Engineer: The target is the medium/long-chain acyl-CoA thioesterase YigI, from bacteria: MNPPQTLPPYAHLLGCTIERTPDGVPELILPFADDVIGRPGFLHGGAIAGLLEVAAIAMLAHGLEEEGGGRIKPVTVTVDFMRGGRDHTTRAAARIVRLGRRIANVEAIAWQDDRDRPIAAARMTYRISRPEPVLSE

The starting design is this 74-residue minibinder: GTSYYRVTVTLENTSPDSGRGRITITLERDDDDDDDDDFVSWLFFFLLFRFFDLFERLQDPPFLITVVFDIPVE

Folding the sequences together gives this model.
């Protein structure tokens, strides 16, 4: 069975790709391309925000694998735009701050040259729905 | 029955520098059992993209703008 491309459907529209550590931890890569430009020479902030959300969903999906998976639905997304994205490759990664039964909190950062100097950061709240077995029909 | 999403979008820049700031999108609904996960993800992506365009046009910080609207779903 191929691992699913469990990314949101707009990930292919952005043209982002995914790298994973040996433990499966995802990092998203967005090449600089005309389709993601806002002002000349700058990435559109919507593309940066989309990249951050893809990173967060990929990380949360990774974390849910040990618990049998689940459906991930965004509730709140907050994006802080810290500096403009230039004509370089952009990367994003996320960490799970809390993984509860029904609610998860995830944080993500996006950077270009230096991960310690991100261009944007995001905080997300997701609702998680896990299938219930039908045991007493 | 028709259900809806109530969307709250907040655009904020309290910095003297243009291009820095915060966009928050919150989605609330009265019936969450049958939501299409792909639809919700597209909605957040679309809203972030479109509201960034508005955010970028707001040239004179500081600002704090909140917009609330409903999107019906089937």
């Amino acid at each position: 069975m191929n691992p699913p491309q469990t990314l949101p459907p707009y990930a292919h529209l952005l043209g982002c790709t995914i790298e994973r550590t040996p433990d499966g931890v995802p990092e998203l890569i967005l090449p600089f391309a005309d389709d993601v430009i806002g002002r000349p020479g700058f990435l559109h902030g919507g593309a940066i925000a989309g990249l951050l959300e893809v990173a967060a969903i990929a990380m949360l999906a990774h974390g849910l694998e040990e618990e049998g998976g689940g459906r991930i639905k965004p509730v709140t997304v907050t994006v802080d735009f810290m500096r403009g994205g230039r004509d370089h490759t952009t990367r994003a990664a996320a960490r799970i701050v809390r993984l509860g039964r029904r609610i998860a909190n995830v944080e993500a950062i996006a950077w270009q040259d230096d991960r310690d100097r991100p261009i944007a950061a995001a905080r997300m709240t997701y609702r998680i729905s896990r299938p219930e077995p039908v045991l007493s029909e | 029955g028709t259900s809806y999403y109530r969307v709250t979008v907040t655009l904020e820049n309290t910095s003297p520098d243009s291009g820095r700031g915060r966009i928050t999108i919150t989605l609330e609904r009265d019936d969450d059992d049958d939501d299409d996960d792909d639809f919700v993800s597209w909605l957040f992506f679309f809203l972030l993209f479109r509201f960034f365009d508005l955010f970028e046009r707001l040239q004179d910080p500081p600002f704090l703008i909140t917009v609330v609207f409903d999107i019906p779903v089937e």

Where does it sit?

Analyst: Binder residues 21 to 27 form a strand that pairs with the target's strand from Val75 to Phe81. An acidic binder loop meets the target's Arg71, Lys73 and Arg127. A binder helix lays aromatic side chains across the target's Pro9 to Leu14, His44 to Gly50 and the paired strand. All structures and binding effects here are computed, not measured.

Engineer: Taking that design as the baseline, is predicted binding enhanced by changing the binder's aspartate 32 to tyrosine and phenylalanine 55 to glutamine?

Analyst: No, it is essentially unaltered. Loop residue Asp32 has a salt bridge to the target's Arg127 and a backbone hydrogen bond to its Lys73, while tyrosine only grazes them. Helix position 55 stays marginal either way. New contacts from binder Arg20 to the target's Phe81 and Arg83 may offset the loss.

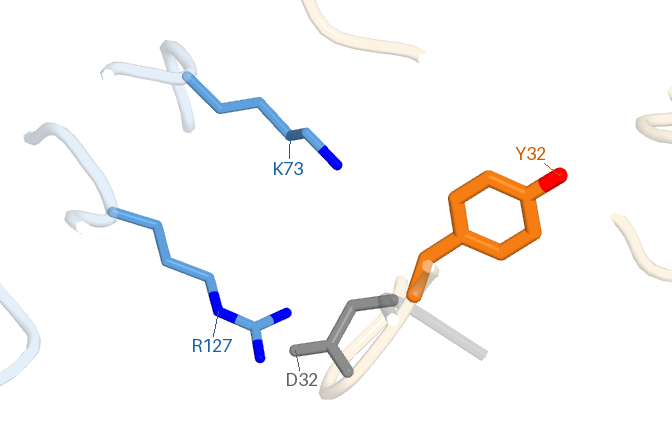
Aspartate 32 to tyrosine near target Lys73 and Arg127, with the old side chain gray, the new one orange and target residues blue. These views use one predicted model apiece and draw its polar contacts as dashes; the description keeps to bonds found in a majority of the models.

Engineer: Do arginine 22 to histidine and aspartate 38 to leucine make a weaker predicted binder?

Analyst: No, predicted binding is unchanged. On the strand, histidine trades arginine's salt bridge with the target's Asp80 for a hydrogen bond, and no longer puts a positive charge beside its Arg123. Those effects may cancel. On the helix, leucine touches the target's Pro9 as aspartate does.

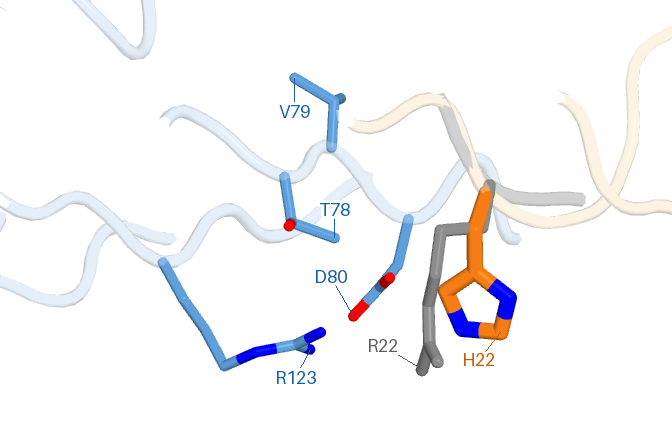
Arginine 22 to histidine, with target Thr78, Val79, Asp80 and Arg123.

Engineer: Is the mutant with phenylalanine 45 to methionine and phenylalanine 52 to tyrosine predicted to strengthen or weaken binding?

Analyst: Neither; predicted binding stays about the same. Both are helix positions. Methionine keeps the target's Tyr10 and Leu14 but gives up Leu13 and Gly50. Tyrosine preserves the ring's contacts with the target's His44, Gly45 and Phe81. Both replacements retain much of the original nonpolar character.

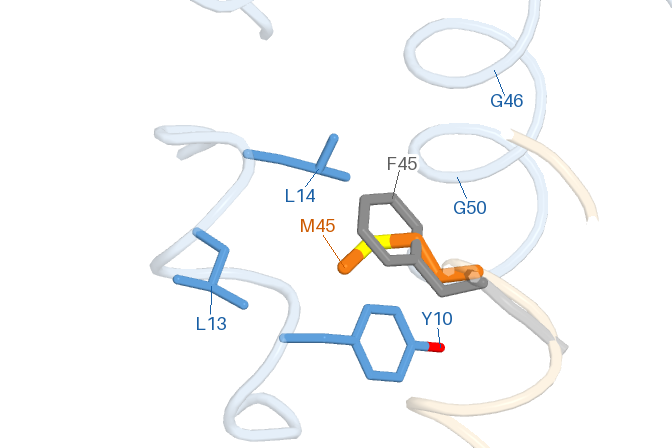
Phenylalanine 45 to methionine, with target Tyr10, Leu13, Leu14, Gly46 and Gly50.

Engineer: Do aspartate 37 to glutamate and glutamate 56 to tyrosine enhance binding in the model?

Analyst: No, the prediction is essentially unaltered. Glutamate, early in the helix, keeps the salt bridge to the target's Arg71 and also reaches Ile72 and Lys73. At the far end, tyrosine still lies against the target's Arg39 but cannot form glutamate's salt bridge.

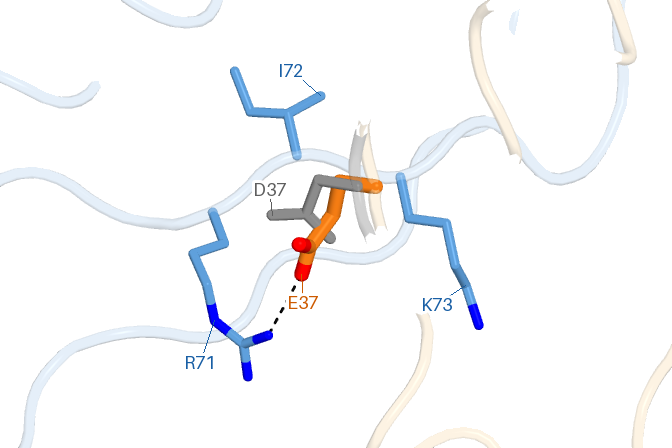
Aspartate 37 to glutamate, with target Arg71, Ile72 and Lys73.

Engineer: Are glycine 21 to threonine and phenylalanine 52 to leucine expected to weaken binding?

Analyst: Yes, the prediction is weaker. Threonine keeps the strand's backbone bond to the target's Phe81, but the smaller leucine loses its His44. Binder Ile23 also loses contact with that Phe81, and binder Glu56 loses its salt bridge. The ring may support this end of the interface, though either change could be responsible.

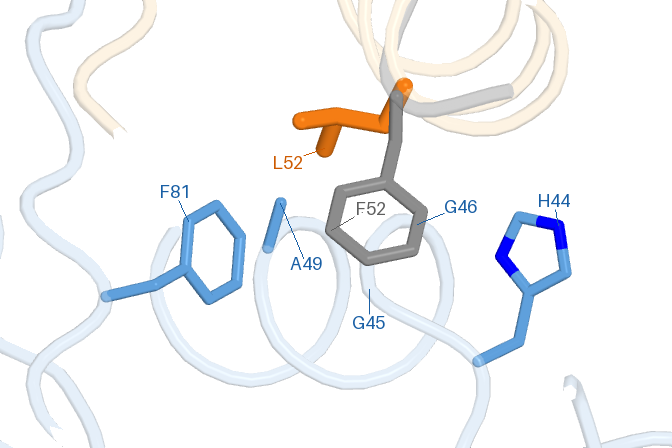
Phenylalanine 52 to leucine, with target His44, Gly45, Gly46, Ala49 and Phe81.

Engineer: Are isoleucine 23 to tyrosine and leucine 27 to phenylalanine predicted to strengthen or weaken binding?

Analyst: They are predicted to weaken it greatly, and the binder has no reliable placement. In the baseline, these strand residues bond through their backbones to the target's Val79 and Val75, respectively, and Ile23 touches its Phe81. Bulky rings may crowd the pairing, but there are no dependable new contacts to check.

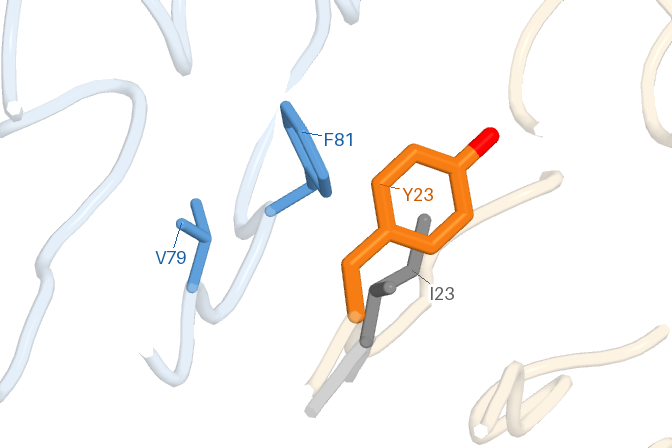
Isoleucine 23 to tyrosine, with target Val79 and Phe81.

Engineer: Is predicted binding enhanced by isoleucine 23 to alanine with phenylalanine 44 to lysine?

Analyst: No, it is sharply diminished, again with an uncertain arrangement. Alanine removes most of the side chain that meets the target's Phe81. Lysine puts a charge where the helix's Phe44 covers the target's nonpolar Pro74, Val75 and Val77. Either could plausibly disrupt the interface.

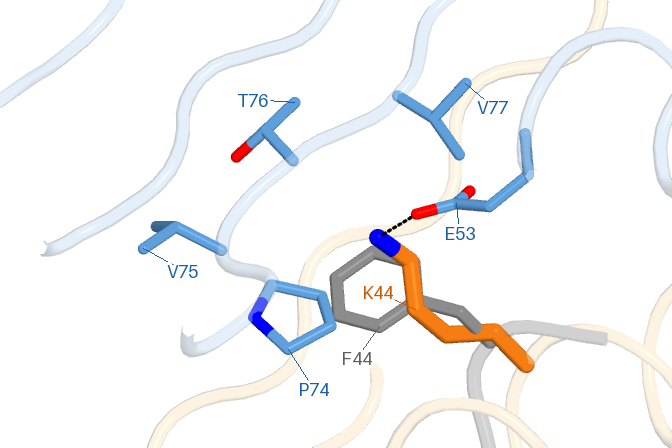
Phenylalanine 44 to lysine, with target Glu53, Pro74, Val75, Thr76 and Val77.

Engineer: Do aspartate 32 to asparagine and aspartate 33 to alanine make a weaker predicted binder?

Analyst: No, predicted binding is unchanged. Asn32 makes no lasting contact, so the bonds to the target's Lys73 and Arg127 go, and position 33 remains peripheral. Two mutants now suggest that this loop can spare the charge at 32.

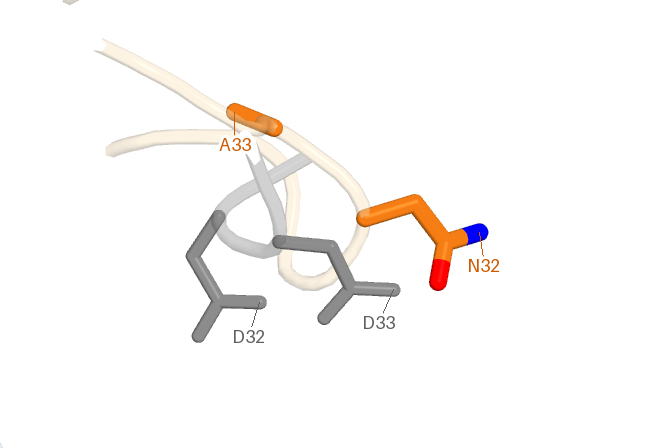
Aspartate 32 to asparagine and aspartate 33 to alanine, with the old binder laid onto the new pose and no target residue close enough to draw.

Engineer: Which way does predicted binding move with aspartate 37 to threonine and serine 41 to glutamine?

Analyst: It strengthens, and this mutant becomes the baseline. Ser41 on the helix hardly reaches the target. The longer glutamine contacts the target's Pro8, Pro9, Ile57 and Pro74, and hydrogen-bonds to its Ile72 backbone. Thr37 still touches the target's Arg71 without the salt bridge, while binder Asp36 gains one to its Lys73. Filling the space at 41 is the likeliest explanation, although the changes come together.

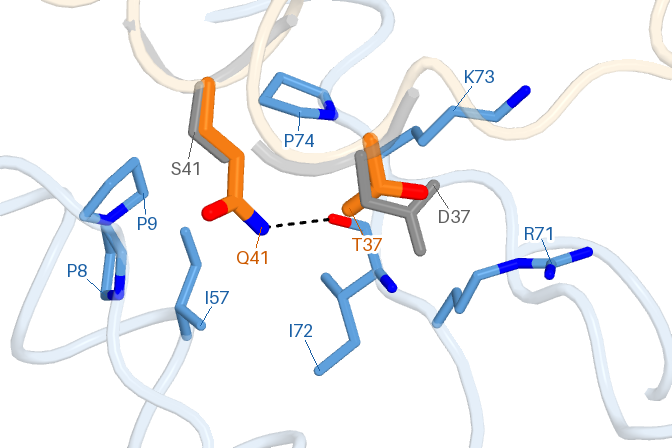
Serine 41 to glutamine and aspartate 37 to threonine, with target Pro8, Pro9, Ile57, Arg71, Ile72, Lys73 and Pro74.

Engineer: From that baseline, do glycine 21 to serine and arginine 22 to lysine enhance predicted binding?

Analyst: No, they diminish it. Serine retains the backbone bond to the target's Phe81. Lysine loses the salt bridge to the target's Asp80 and the contact with Thr78, yet leaves a positive charge near Arg123. That looks like a poor trade, but both mutants replacing Gly21 are predicted weaker, so serine may contribute.

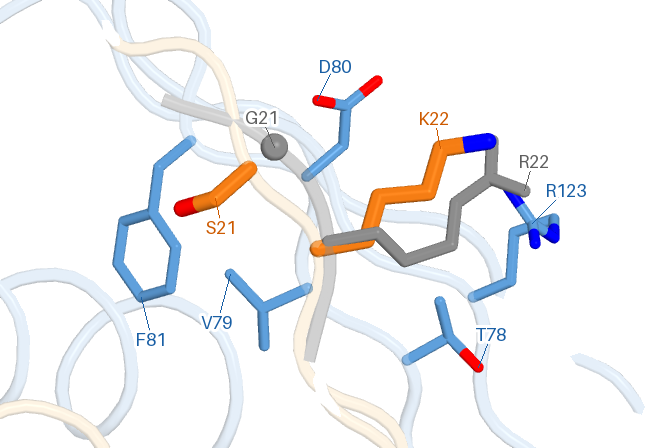
Arginine 22 to lysine and glycine 21 to serine, with target Thr78, Val79, Asp80, Phe81 and Arg123.

Engineer: Does changing both arginine 22 and arginine 29 to tyrosine weaken predicted binding?

Analyst: No, it is unchanged. Like histidine, Tyr22 hydrogen-bonds to the target's Asp80. In the loop, Arg29 has no persistent partner, whereas tyrosine rests against the target's Lys73 and bonds to its Pro74 backbone. The added contacts bring no clear net gain.

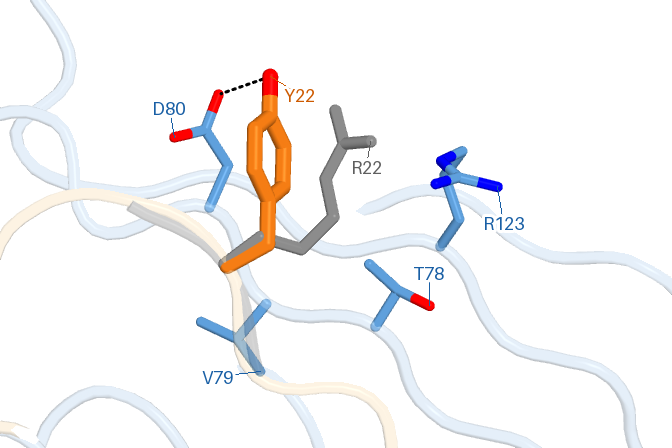
Arginine 22 to tyrosine, with target Thr78, Val79, Asp80 and Arg123.

Engineer: Are arginine 22 to phenylalanine and phenylalanine 52 to leucine predicted to strengthen or weaken binding?

Analyst: They are predicted to weaken it. Phe22 touches the target's Asp80 but lacks a hydroxyl to bond with it. Leu52 picks up the target's Gly46 but again loses His44, and the same losses recur at binder Ile23 and Glu56. The repetition casts suspicion on leucine without isolating it.

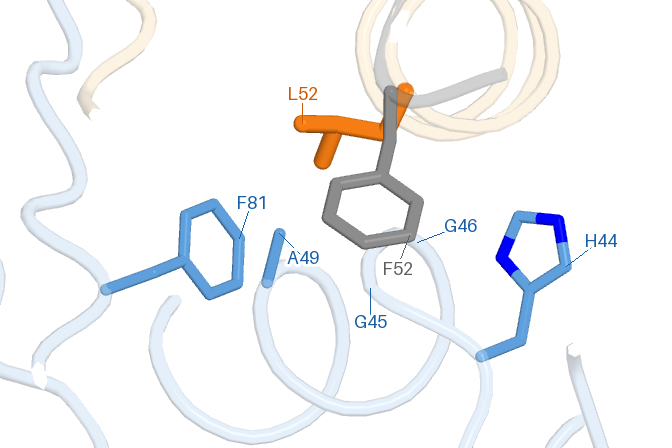
Phenylalanine 52 to leucine, with target His44, Gly45, Gly46, Ala49 and Phe81.

Engineer: Is predicted binding enhanced by phenylalanine 44 to methionine with phenylalanine 49 to tryptophan?

Analyst: Yes, it is enhanced, and both helix changes join the baseline. Tryptophan keeps phenylalanine's contacts with the target's His44, Gly46 and Ala47, and adds a hydrogen bond to that histidine, which its ring NH makes possible. Flexible methionine still covers the target's Pro74 and Val77, exchanging Val75 and Thr76 for Glu53. The new bond is a plausible cause, but methionine may share the credit.

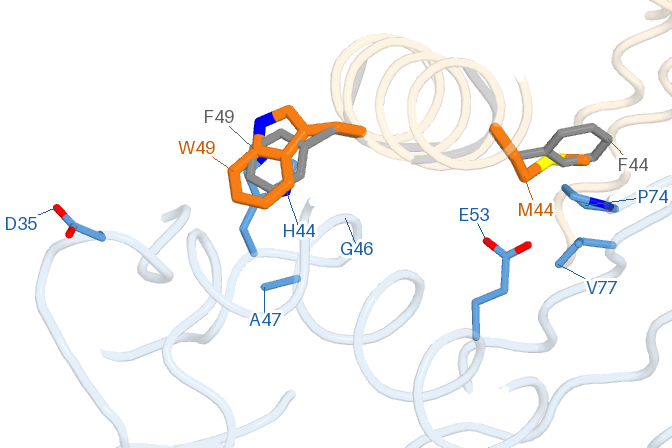
Phenylalanine 44 to methionine and phenylalanine 49 to tryptophan, with target Asp35, His44, Gly46, Ala47, Glu53, Pro74 and Val77.

Engineer: Against that baseline, do aspartate 33 to glycine and aspartate 53 to glutamate make a weaker predicted binder?

Analyst: No, predicted binding is unchanged. On the helix, glutamate keeps the hydrogen bond to the target's His44 and adds contact with it. Gly33 gives up only a glancing touch, though neighboring binder Asp35 and Asp36 lose their salt bridges.

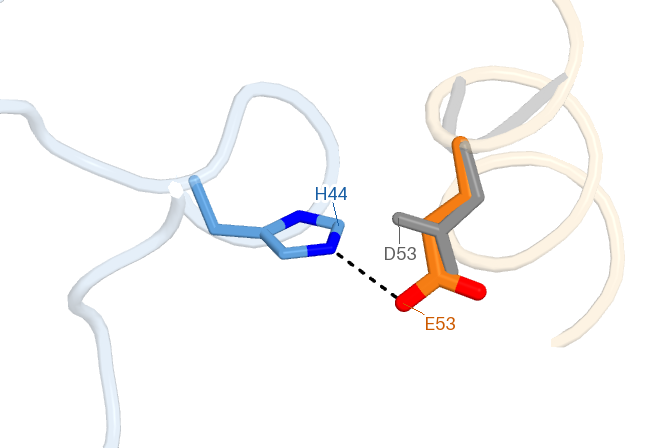
Aspartate 53 to glutamate, with target His44.

Engineer: Do leucine 27 to tryptophan and aspartate 34 to valine strengthen or weaken predicted binding?

Analyst: They weaken it. Trp27 keeps the strand's backbone bond to the target's Val75 and adds contact there, and Val34 keeps the loop's backbone bond to its Lys73. Binder Asp38 loses the target's Pro9, but the contacts do not really explain the decline.

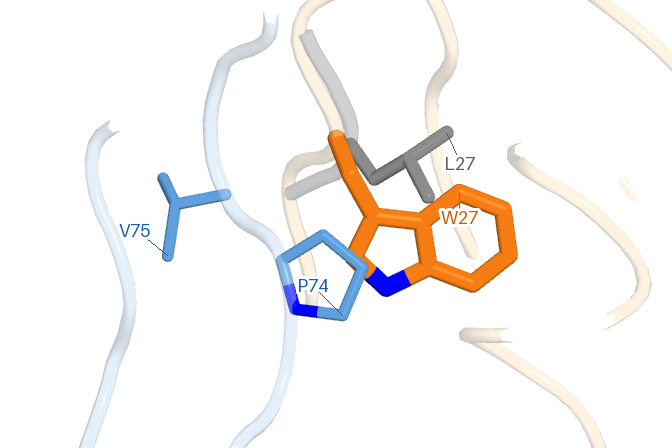
Leucine 27 to tryptophan, with target Pro74 and Val75.

Engineer: Is predicted binding enhanced by aspartate 35 to asparagine with tryptophan 42 to glutamate?

Analyst: No, it is essentially unaltered. Asn35 loses the salt bridge to the target's Arg71. On the helix, Glu42 keeps the target's Pro9 but loses Tyr10 and Leu13. The loop may compensate, as binder residues 33 and 34 form new hydrogen bonds to the target's Lys73, Arg71 and Ser129.

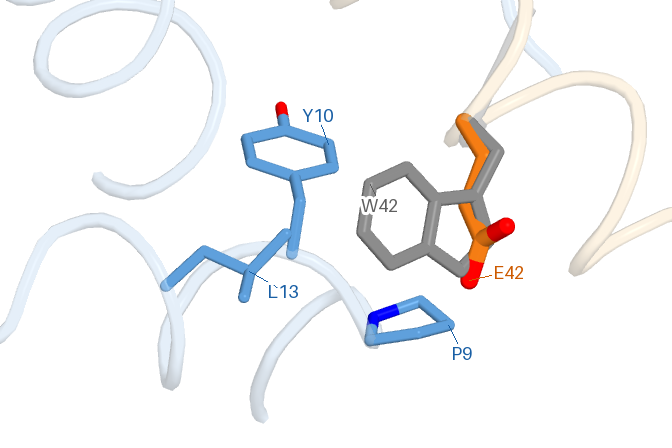
Tryptophan 42 to glutamate, with target Pro9, Tyr10 and Leu13.

Engineer: Which design comes out best overall?

Analyst: The baseline carrying Thr37, Gln41, Met44 and Trp49 has a confidently modeled interface and is predicted to bind better than the start: GTSYYRVTVTLENTSPDSGRGRITITLERDDDDDDDTDFVQWLMFFLLWRFFDLFERLQDPPFLITVVFDIPVE

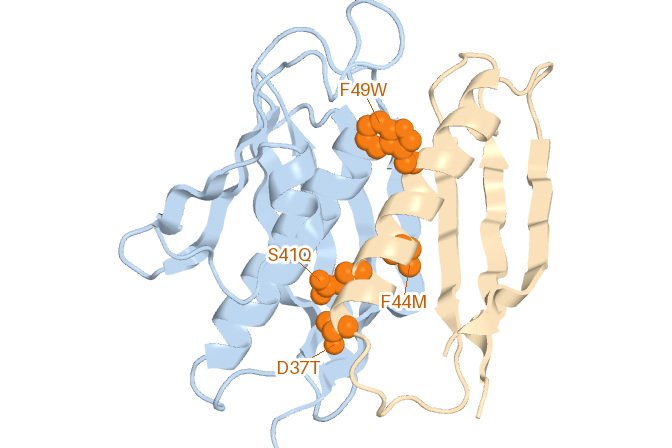
The whole final complex, with the target pale blue, the binder pale orange and the side chains that differ from the start as orange spheres.

Engineer: What does this target want from a binder?

Analyst: With the caution that every mutant combines changes, the predictions favor a strand paired along the target's Val75 to Phe81, keeping binder Gly21, Ile23 and Leu27. Position 22 seems to need a side chain that bonds to the target's Asp80, as arginine, histidine and tyrosine do.

On the binder's helix, they favor glutamine at 41 reaching the target's Ile72 backbone, alongside threonine at 37, and nonpolar side chains at 44 and 45. Around the target's His44, they favor tryptophan at 49, an aromatic ring at 52 and an acidic hydrogen-bond partner at 53. Individual salt bridges from binder positions 32, 35, 37 and 56 appear dispensable.

The changes to avoid, on this evidence, are replacing Gly21, lysine or phenylalanine at 22, much larger or smaller residues at 23, aromatic rings at 27, lysine at 44 and leucine at 52.